# Side-chain replacements in an antibody Fv against a DUF503 domain-containing protein

Target, a DUF503 domain-containing protein from an Acidimicrobiia bacterium: MHVLAVVYDLHIPGCQSLKERRSVLRPVLSGVARRFSVSVAETGHNDLWQRAEVGVAVVSGQTSQCRTLADELDRYMWSIPEIEVVGSTAHWLNTDE

Starting Fv: VH: QVQLVQSGAEVKKPGSSVKVSCKASGGSIRNYYISWVRQAPGQGLEWMGWIALYFDSTNYAQKFQGRVIITADESSNTAYMELNSLKSEDTAVYYCAKSPVVSRENPPSENSSAFDIWGQGTMVTVSS VL: DIVLTQTPLSLPVSLGDQASISCRSSQSLLPISGNNNLHWYLQKPGQSPKLLIYKGSNRFSGVPDRFSGSGSGTDFTLKISRVEAEDLGVYFCSQLSRSLTITFGAGTKLELK

Predicted starting complex, target first:
Amino acid sequence: MHVLAVVYDLHIPGCQSLKERRSVLRPVLSGVARRFSVSVAETGHNDLWQRAEVGVAVVSGQTSQCRTLADELDRYMWSIPEIEVVGSTAHWLNTDE
Amino acid sequence: QVQLVQSGAEVKKPGSSVKVSCKASGGSIRNYYISWVRQAPGQGLEWMGWIALYFDSTNYAQKFQGRVIITADESSNTAYMELNSLKSEDTAVYYCAKSPVVSRENPPSENSSAFDIWGQGTMVTVSS
Amino acid sequence: DIVLTQTPLSLPVSLGDQASISCRSSQSLLPISGNNNLHWYLQKPGQSPKLLIYKGSNRFSGVPDRFSGSGSGTDFTLKISRVEAEDLGVYFCSQLSRSLTITFGAGTKLELK
Repeated sequence: MHVLAVVYDLHIPGCQSLKERRSVLRPVLSGVARRFSVSVAETGHNDLWQRAEVGVAVVSGQTSQCRTLADELDRYMWSIPEIEVVGSTAHWLNTDE
Repeated sequence: QVQLVQSGAEVKKPGSSVKVSCKASGGSIRNYYISWVRQAPGQGLEWMGWIALYFDSTNYAQKFQGRVIITADESSNTAYMELNSLKSEDTAVYYCAKSPVVSRENPPSENSSAFDIWGQGTMVTVSS
Repeated sequence: DIVLTQTPLSLPVSLGDQASISCRSSQSLLPISGNNNLHWYLQKPGQSPKLLIYKGSNRFSGVPDRFSGSGSGTDFTLKISRVEAEDLGVYFCSQLSRSLTITFGAGTKLELK
């Protein structure tokens, strides 16, 4: 079993409140969950108006499927006009069971 | 088997527009990135842009931004590329090409960013 | 924009020769996934391009095993172990950038001496 975790560091240009921040991020999270077979959640920067950390986890029996889905996810994230992807990192987790 | 069939050759005057069609068969264009790539006589390949209906998204090469419009009609399974303000330098063969969409509804494809099927090409000649 | 530089631009060969074509990227093509988004196409005279190699080293369906791709990051190579007449034409590399743009190399013409 292979798990690929991708962590996105996001900037929300022009955001002026935590309420406005939530209204931008909620559609982003639901958009990812609706379009991809992944687990997605906000994982950091929760107290900043214009920053967010979003974590995504992909599980597969094949590393190639994890990589292909991560490539498509990356293209999707970069296409969202309300956010700017500042950085992203990937982490592999493998289990023997 | 997926095929892409393009509209026929066109002769256009400078300043006019052209709209080339690309009809898919053997699969739904909703499941594809449809890209447009052109090739001037004796020259290399130049990517113009893509449309992905699944993501409700388009993207254009900077050189063509503002002159090219890429659309698609899912009901006719056809993509279109319209190039405006034509110049003699736009004389080329215009290809459509597809790559697979990866999504919840489509299993990951190993060649997802590659153009695995190409149309036959459409010659557009711009002359006075 | 990412620039792909192909060398040589023209490669004269005899049938049965080994051939090697280089594609160099101005920036690393390794995305966060570790896949190289570098692909190779062959355009035979009068035809549309056809996919040969995807993601650096994977042969597309129906491509003979005399074609091989290698490389990572910025430097990529396409090799043909024994050139046949059907292999003549123009070879293009292509890439997909993180800004969702696609670029092609200028092409390498494989032709008889």

The site is largely helical. One stretch of the target, from Ser64 to Ser79, presents acidic Asp71, Glu72 and Asp74 among basic and aromatic side chains. Nearby lie a helix end and loop around Arg35 and Phe36, and a strand surface that includes Val6 and Ser88.

Antibody residues are labelled VH or VL, and unlabelled residues belong to the target. Numbering is sequential along each chain. Each variant is compared with the template, the best design up to that point. All structures and binding effects described here are computed rather than measured.

## VL serine 33 to asparagine

Carrying asparagine in place of VL Ser33, the modelled complex appears less stable than the template. In CDR-L1, the serine hydrogen-bonds to Asp71 and, through its backbone, to Arg67. Asparagine is also polar, but may be too long for this arrangement. The variant has no reliable pose in which to check this.

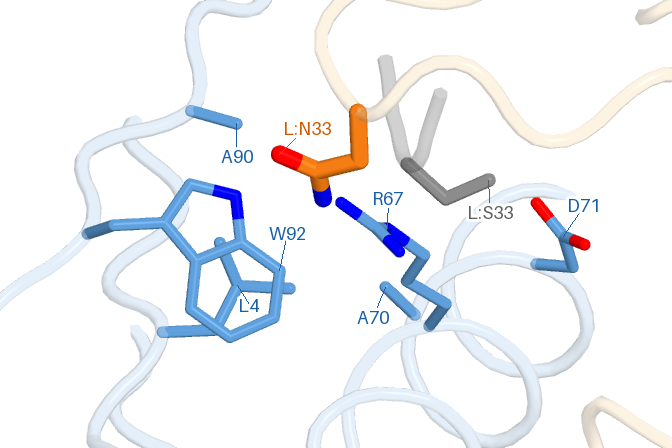
VL serine 33 (gray) to asparagine (orange) is overlaid on the template pose, with target Arg67, Ala70 and Asp71 in blue. Dashes in these pictures mark polar contacts in a single prediction; some don't hold up in repeat predictions, and the text doesn't count them.

## VL isoleucine 32 to asparagine

Replacing VL Ile32 with asparagine sharply decreases predicted affinity. The isoleucine rests against Val6 and Ser88 on the strand surface. The variant cannot be placed with confidence, but an amide is costly to withdraw from water and probably substitutes poorly for this hydrocarbon contact.

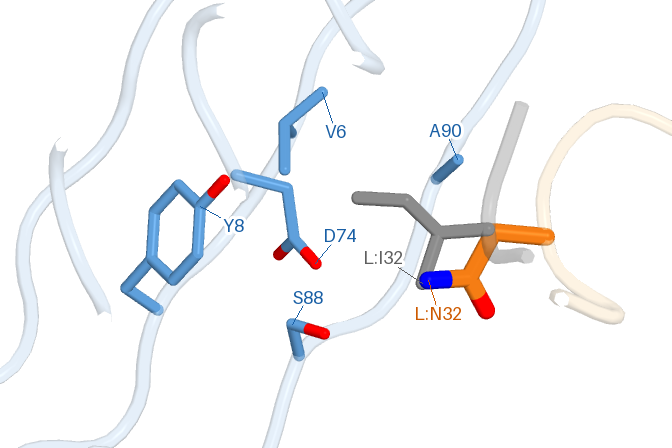
VL isoleucine 32 to asparagine is overlaid on the template pose near Val6 and Ser88.

## VH arginine 104 to asparagine

Predicted binding after changing VH Arg104 to asparagine is much weaker. From CDR-H3, the arginine hydrogen-bonds to the backbone of Ala33, Arg34 and Phe36, pairs backbone to backbone with Arg35, and lies along Arg35 to Ser37. Carbonyls exposed at a helix end suit a long, positive donor. Asparagine plausibly falls short of them, although its pose is uncertain.

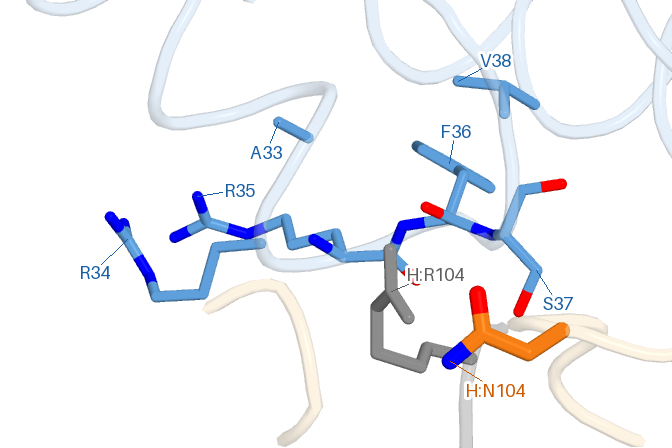
VH arginine 104 to asparagine is overlaid on the template pose beside Ala33 to Val38.

## VL serine 33 to tyrosine

With tyrosine replacing VL Ser33, the prediction is a far worse binder. No dependable pose emerges to show what becomes of the contacts with Arg67 and Asp71. Since tyrosine does more harm than asparagine, limited room is a reasonable inference.

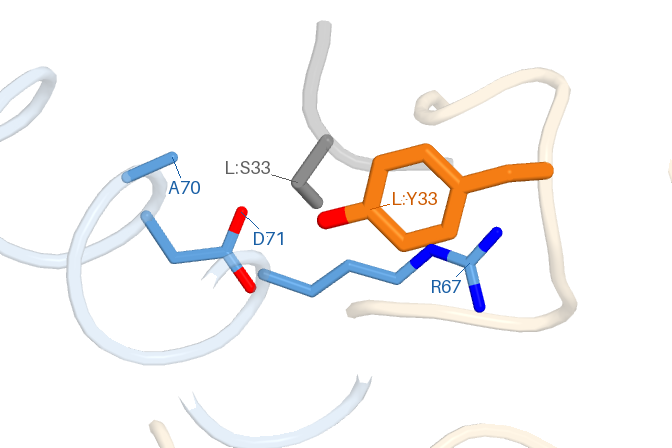
VL serine 33 to tyrosine is overlaid on the template pose near Arg67, Ala70 and Asp71.

## VH phenylalanine 55 to isoleucine

Introduce isoleucine for VH Phe55 and the result is a large decline in predicted binding. The CDR-H2 ring touches Arg35, Phe36, Glu72 and Tyr76, bridging two parts of the site. The variant's placement is unresolved, but isoleucine is also hydrophobic, so the ring's size and flat aromatic face probably matter.

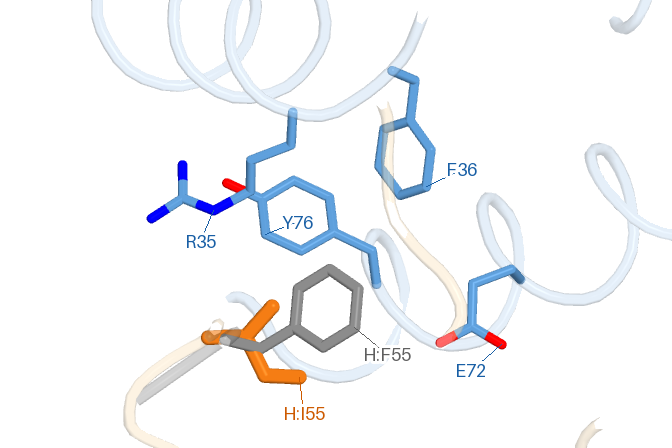
VH phenylalanine 55 to isoleucine is overlaid on the template pose among Arg35, Phe36, Glu72 and Tyr76.

## VH arginine 104 to threonine

In the variant with threonine for VH Arg104, the modelled interaction is weakened. No trustworthy pose results. Like asparagine, threonine can donate a hydrogen bond but lacks the charge and reach that arginine brings to the backbone around Arg34. The contacts do not explain its smaller penalty.

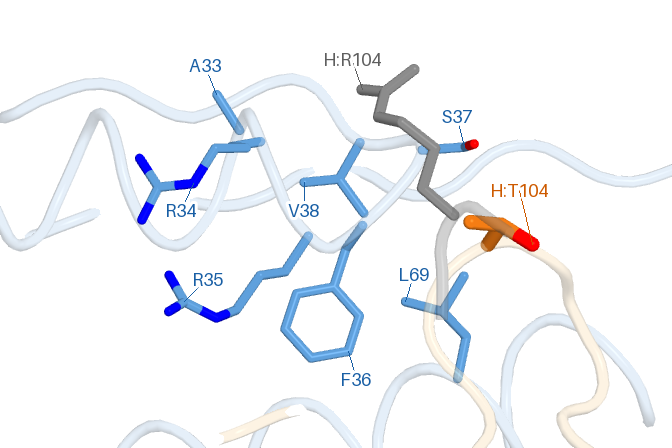
VH arginine 104 to threonine is overlaid on the template pose near Ala33 to Val38 and Leu69.

## VL asparagine 37 to tyrosine

Carrying tyrosine in place of VL Asn37, the modelled complex appears about as stable as the template. The CDR-L1 asparagine only grazes Asp71, whereas tyrosine lies against it and forms a hydrogen bond. The cost of displacing water from the carboxylate may cancel that gain. The template keeps asparagine.

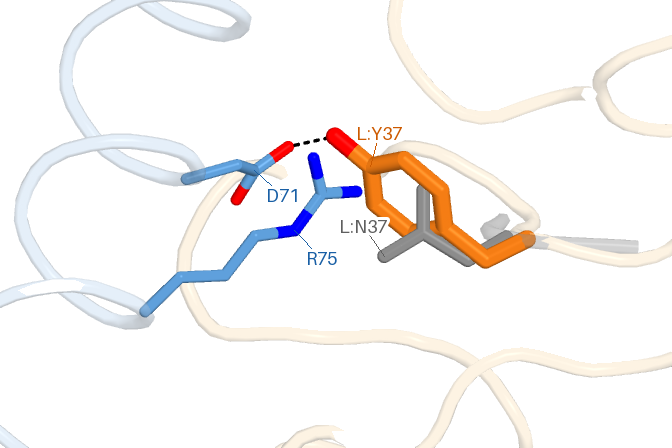
VL asparagine 37 to tyrosine is shown with Asp71 and Arg75.

## VH glutamate 110 to aspartate

Replacing VH Glu110 with aspartate increases predicted affinity. The CDR-H3 glutamate has no persistent target contact, and aspartate merely brushes Ser64, which hardly explains the gain. A shorter side chain of the same charge might favor the loop's bound shape. This variant becomes the template.

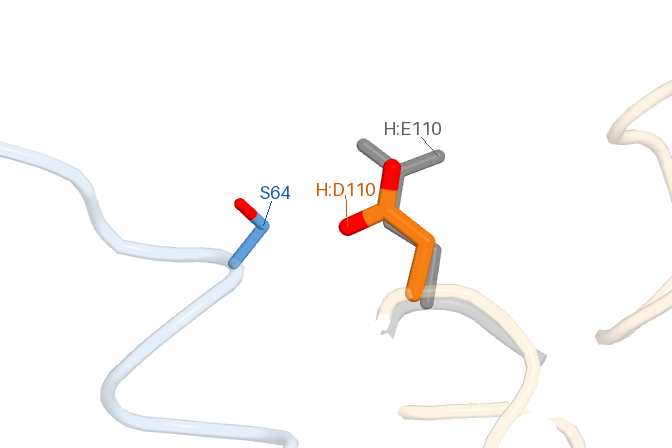
VH glutamate 110 to aspartate is shown near Ser64.

## VH arginine 104 to glutamate

Predicted binding after changing VH Arg104 to glutamate is weaker. In the current template, arginine hydrogen-bonds to the backbone of Arg34 and Arg35 and leans on Arg35 and Phe36. The variant's geometry is uncertain, but a carboxylate cannot donate to carbonyls and should be a poor partner for this helix end.

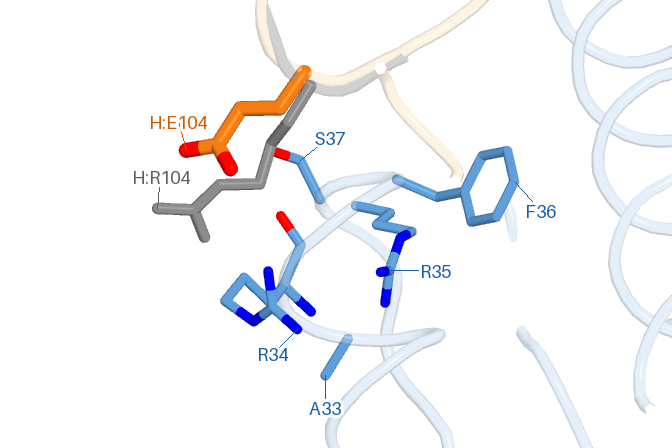
VH arginine 104 to glutamate is shown beside Ala33 to Ser37.

## VH valine 101 to serine

Serine for VH Val101 is predicted to be a roughly neutral change. Either CDR-H3 residue makes only marginal contact with Glu72. Elsewhere, VH Asp56 gains a salt bridge to Arg35 while VL Arg98 loses its packing against Trp78, and these shifts may offset each other. Valine stays in the template.

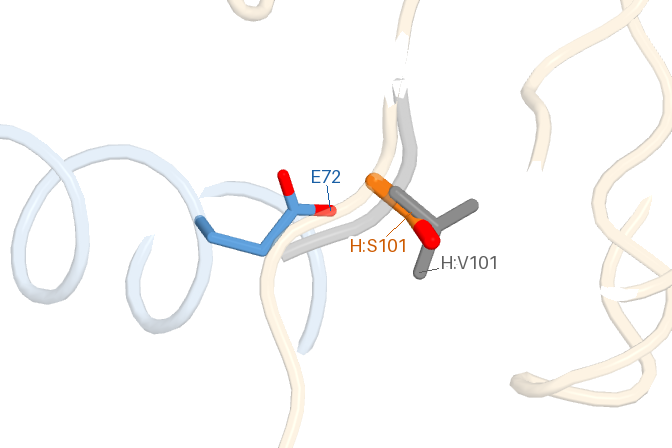
VH valine 101 to serine is shown near Glu72.

## VH arginine 104 to leucine

Introduce leucine for VH Arg104 and predicted binding declines. Leucine could in principle mimic the arginine's packing against Arg35 and Phe36, but its side chain forms no hydrogen bonds, and no convincing pose is found. Together with asparagine, threonine and glutamate, it suggests that this position needs arginine's combination of length, charge and donor groups.

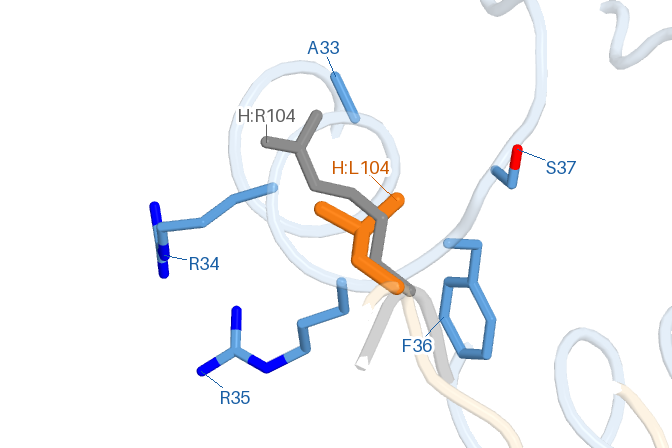
VH arginine 104 to leucine is shown beside Ala33 to Ser37.

## VL asparagine 35 to lysine

In the variant with lysine for VL Asn35, the modelled interaction is greatly weakened. The CDR-L1 asparagine fits against Arg67 and Asp71 and hydrogen-bonds to the latter. Lysine might seem a natural partner for Asp71, but it is longer and could be repelled by Arg67. Without a reliable pose, both explanations remain tentative.

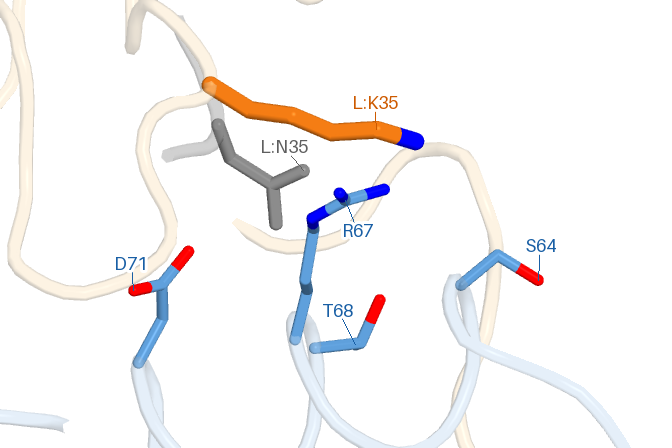
VL asparagine 35 to lysine is shown with Ser64, Arg67, Thr68 and Asp71.

## VL leucine 96 to methionine

Carrying methionine in place of VL Leu96, the modelled complex appears less stable than the template. Both CDR-L3 side chains rest on Arg75. VH Arg104 gains contact with Arg34 and VL Ile32 with Ala90, while VL Leu100 parts from Ser79. These exchanges give no clear explanation, though flexible methionine may cost more to immobilize.

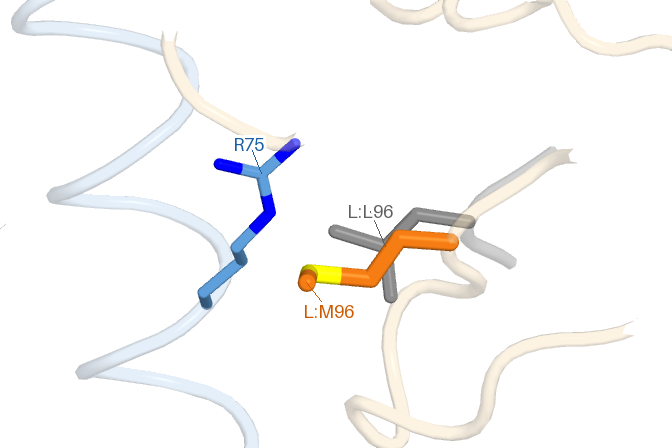
VL leucine 96 to methionine is shown beside Arg75.

## VL isoleucine 32 to serine

Replacing VL Ile32 with serine decreases predicted affinity. The isoleucine contacts Ser88 in this template, while the variant cannot be positioned reliably. Serine does less damage than asparagine did earlier, but both results suggest that the strand surface prefers a nonpolar partner.

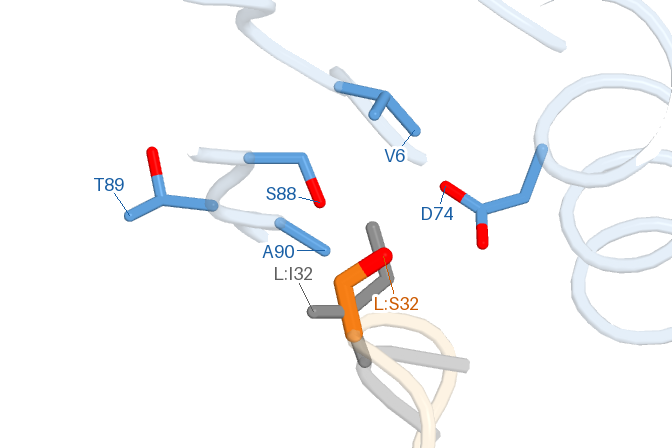
VL isoleucine 32 to serine is shown with Val6, Asp74, Ser88 and Ala90.

## VH tyrosine 54 to phenylalanine

Predicted binding after changing VH Tyr54 to phenylalanine is stronger. Without its hydroxyl, the CDR-H2 ring still lies against Arg35, and the residue's backbone now hydrogen-bonds to that arginine. VH Asp56 gains a salt bridge to Arg35, and VH Ser103 gains packing against Phe36 and a backbone hydrogen bond to Glu72.

In exchange, VH Val102 leaves Glu72, and VH Arg104 loses its hydrogen bonds to the backbone of Arg34 and Arg35. Removing the hydroxyl perhaps lets the VH loops settle more favorably overall. The replacement joins VH Asp110 in the template.

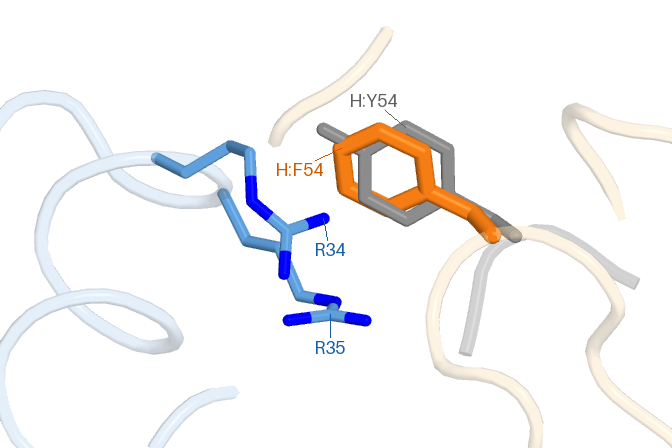
VH tyrosine 54 to phenylalanine is shown beside Arg34 and Arg35.

## VH alanine 52 to serine

With serine replacing VH Ala52, the prediction is a worse binder. Neither residue touches the target consistently. VH Pro108 gains contact with Gln65, but the salt bridge between VH Asp56 and Arg35 disappears. The added hydroxyl may act indirectly by disturbing CDR-H2, and the template keeps alanine.

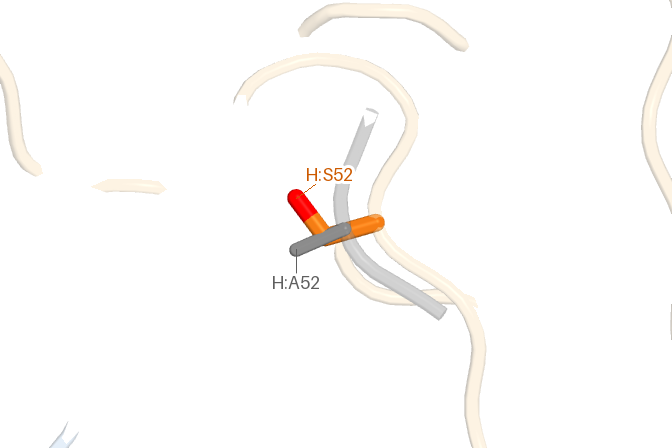
VH alanine 52 to serine is shown with no target residue close enough to draw.

## VL proline 31 to threonine

Introduce threonine for VL Pro31 and predicted binding improves. Proline scarcely reaches Asp71, whereas threonine sits against it and forms a hydrogen bond. VH Val102 returns to Glu72, and VH Arg104 gains hydrogen bonds with the backbone of Ala33 and Arg35. Meanwhile, hydrogen bonds from VH Tyr33 to Glu72 and from VH Phe54 to Arg35 are lost, as is VH Phe55's contact with Glu72.

Giving Asp71 a donor where proline has none plausibly helps. However, VL Tyr37 bonded to the same residue without benefit, so a freer CDR-L1 backbone may also contribute. The replacement is retained.

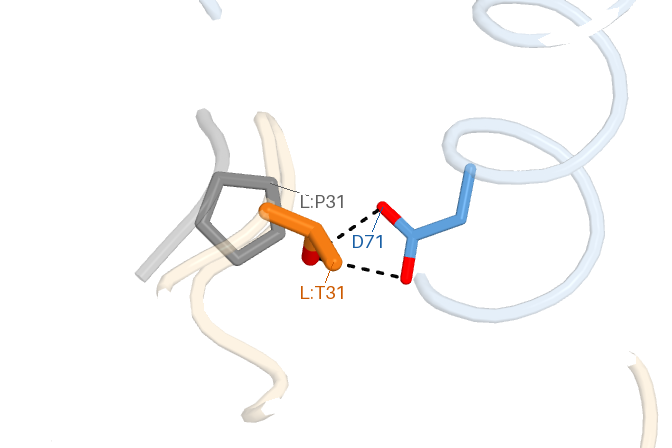
VL proline 31 to threonine is shown beside Asp71.

## The resulting Fv

The best design combines VH glutamate 110 to aspartate, VH tyrosine 54 to phenylalanine and VL proline 31 to threonine. It is predicted to bind far better than the starting Fv, and its interface is modelled with confidence.

Final Fv: VH: QVQLVQSGAEVKKPGSSVKVSCKASGGSIRNYYISWVRQAPGQGLEWMGWIALFFDSTNYAQKFQGRVIITADESSNTAYMELNSLKSEDTAVYYCAKSPVVSRENPPSDNSSAFDIWGQGTMVTVSS VL: DIVLTQTPLSLPVSLGDQASISCRSSQSLLTISGNNNLHWYLQKPGQSPKLLIYKGSNRFSGVPDRFSGSGSGTDFTLKISRVEAEDLGVYFCSQLSRSLTITFGAGTKLELK

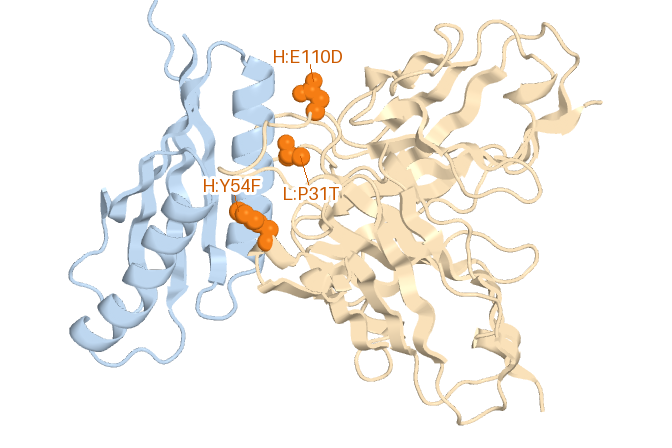
The whole complex shows the target in pale blue and the Fv in pale orange, with the replaced side chains as orange spheres.

## What this target wants from a binder

Around Asp71, the predictions favor compact hydrogen-bond donors: VL Thr31, VL Ser33 and VL Asn35. Among them, nonpolar VL Ile32 covers Val6 and Ser88. Farther along the helix, VL Leu96 meets Arg75 and is preferred to methionine. VL Arg98 pairs with Asp74, and VL Leu100 covers Arg75, Trp78 and Ser79, although no variant tests these two.

Around Arg35 and Phe36, the predictions favor phenylalanine at VH 54 and VH 55, with arginine at VH 104 to reach the target backbone. At the margins, aspartate is preferred to glutamate at VH 110 and alanine to serine at VH 52, despite little or no direct contact.

The models argue against enlarging VL Ser33, making VL Ile32 polar, putting lysine at VL 35, exchanging the ring of VH Phe55 for a branched chain, or replacing VH Arg104. They favor preserving these contacts and making modest replacements beside them, judging each by the whole interface, since an added hydrogen bond alone need not improve predicted binding.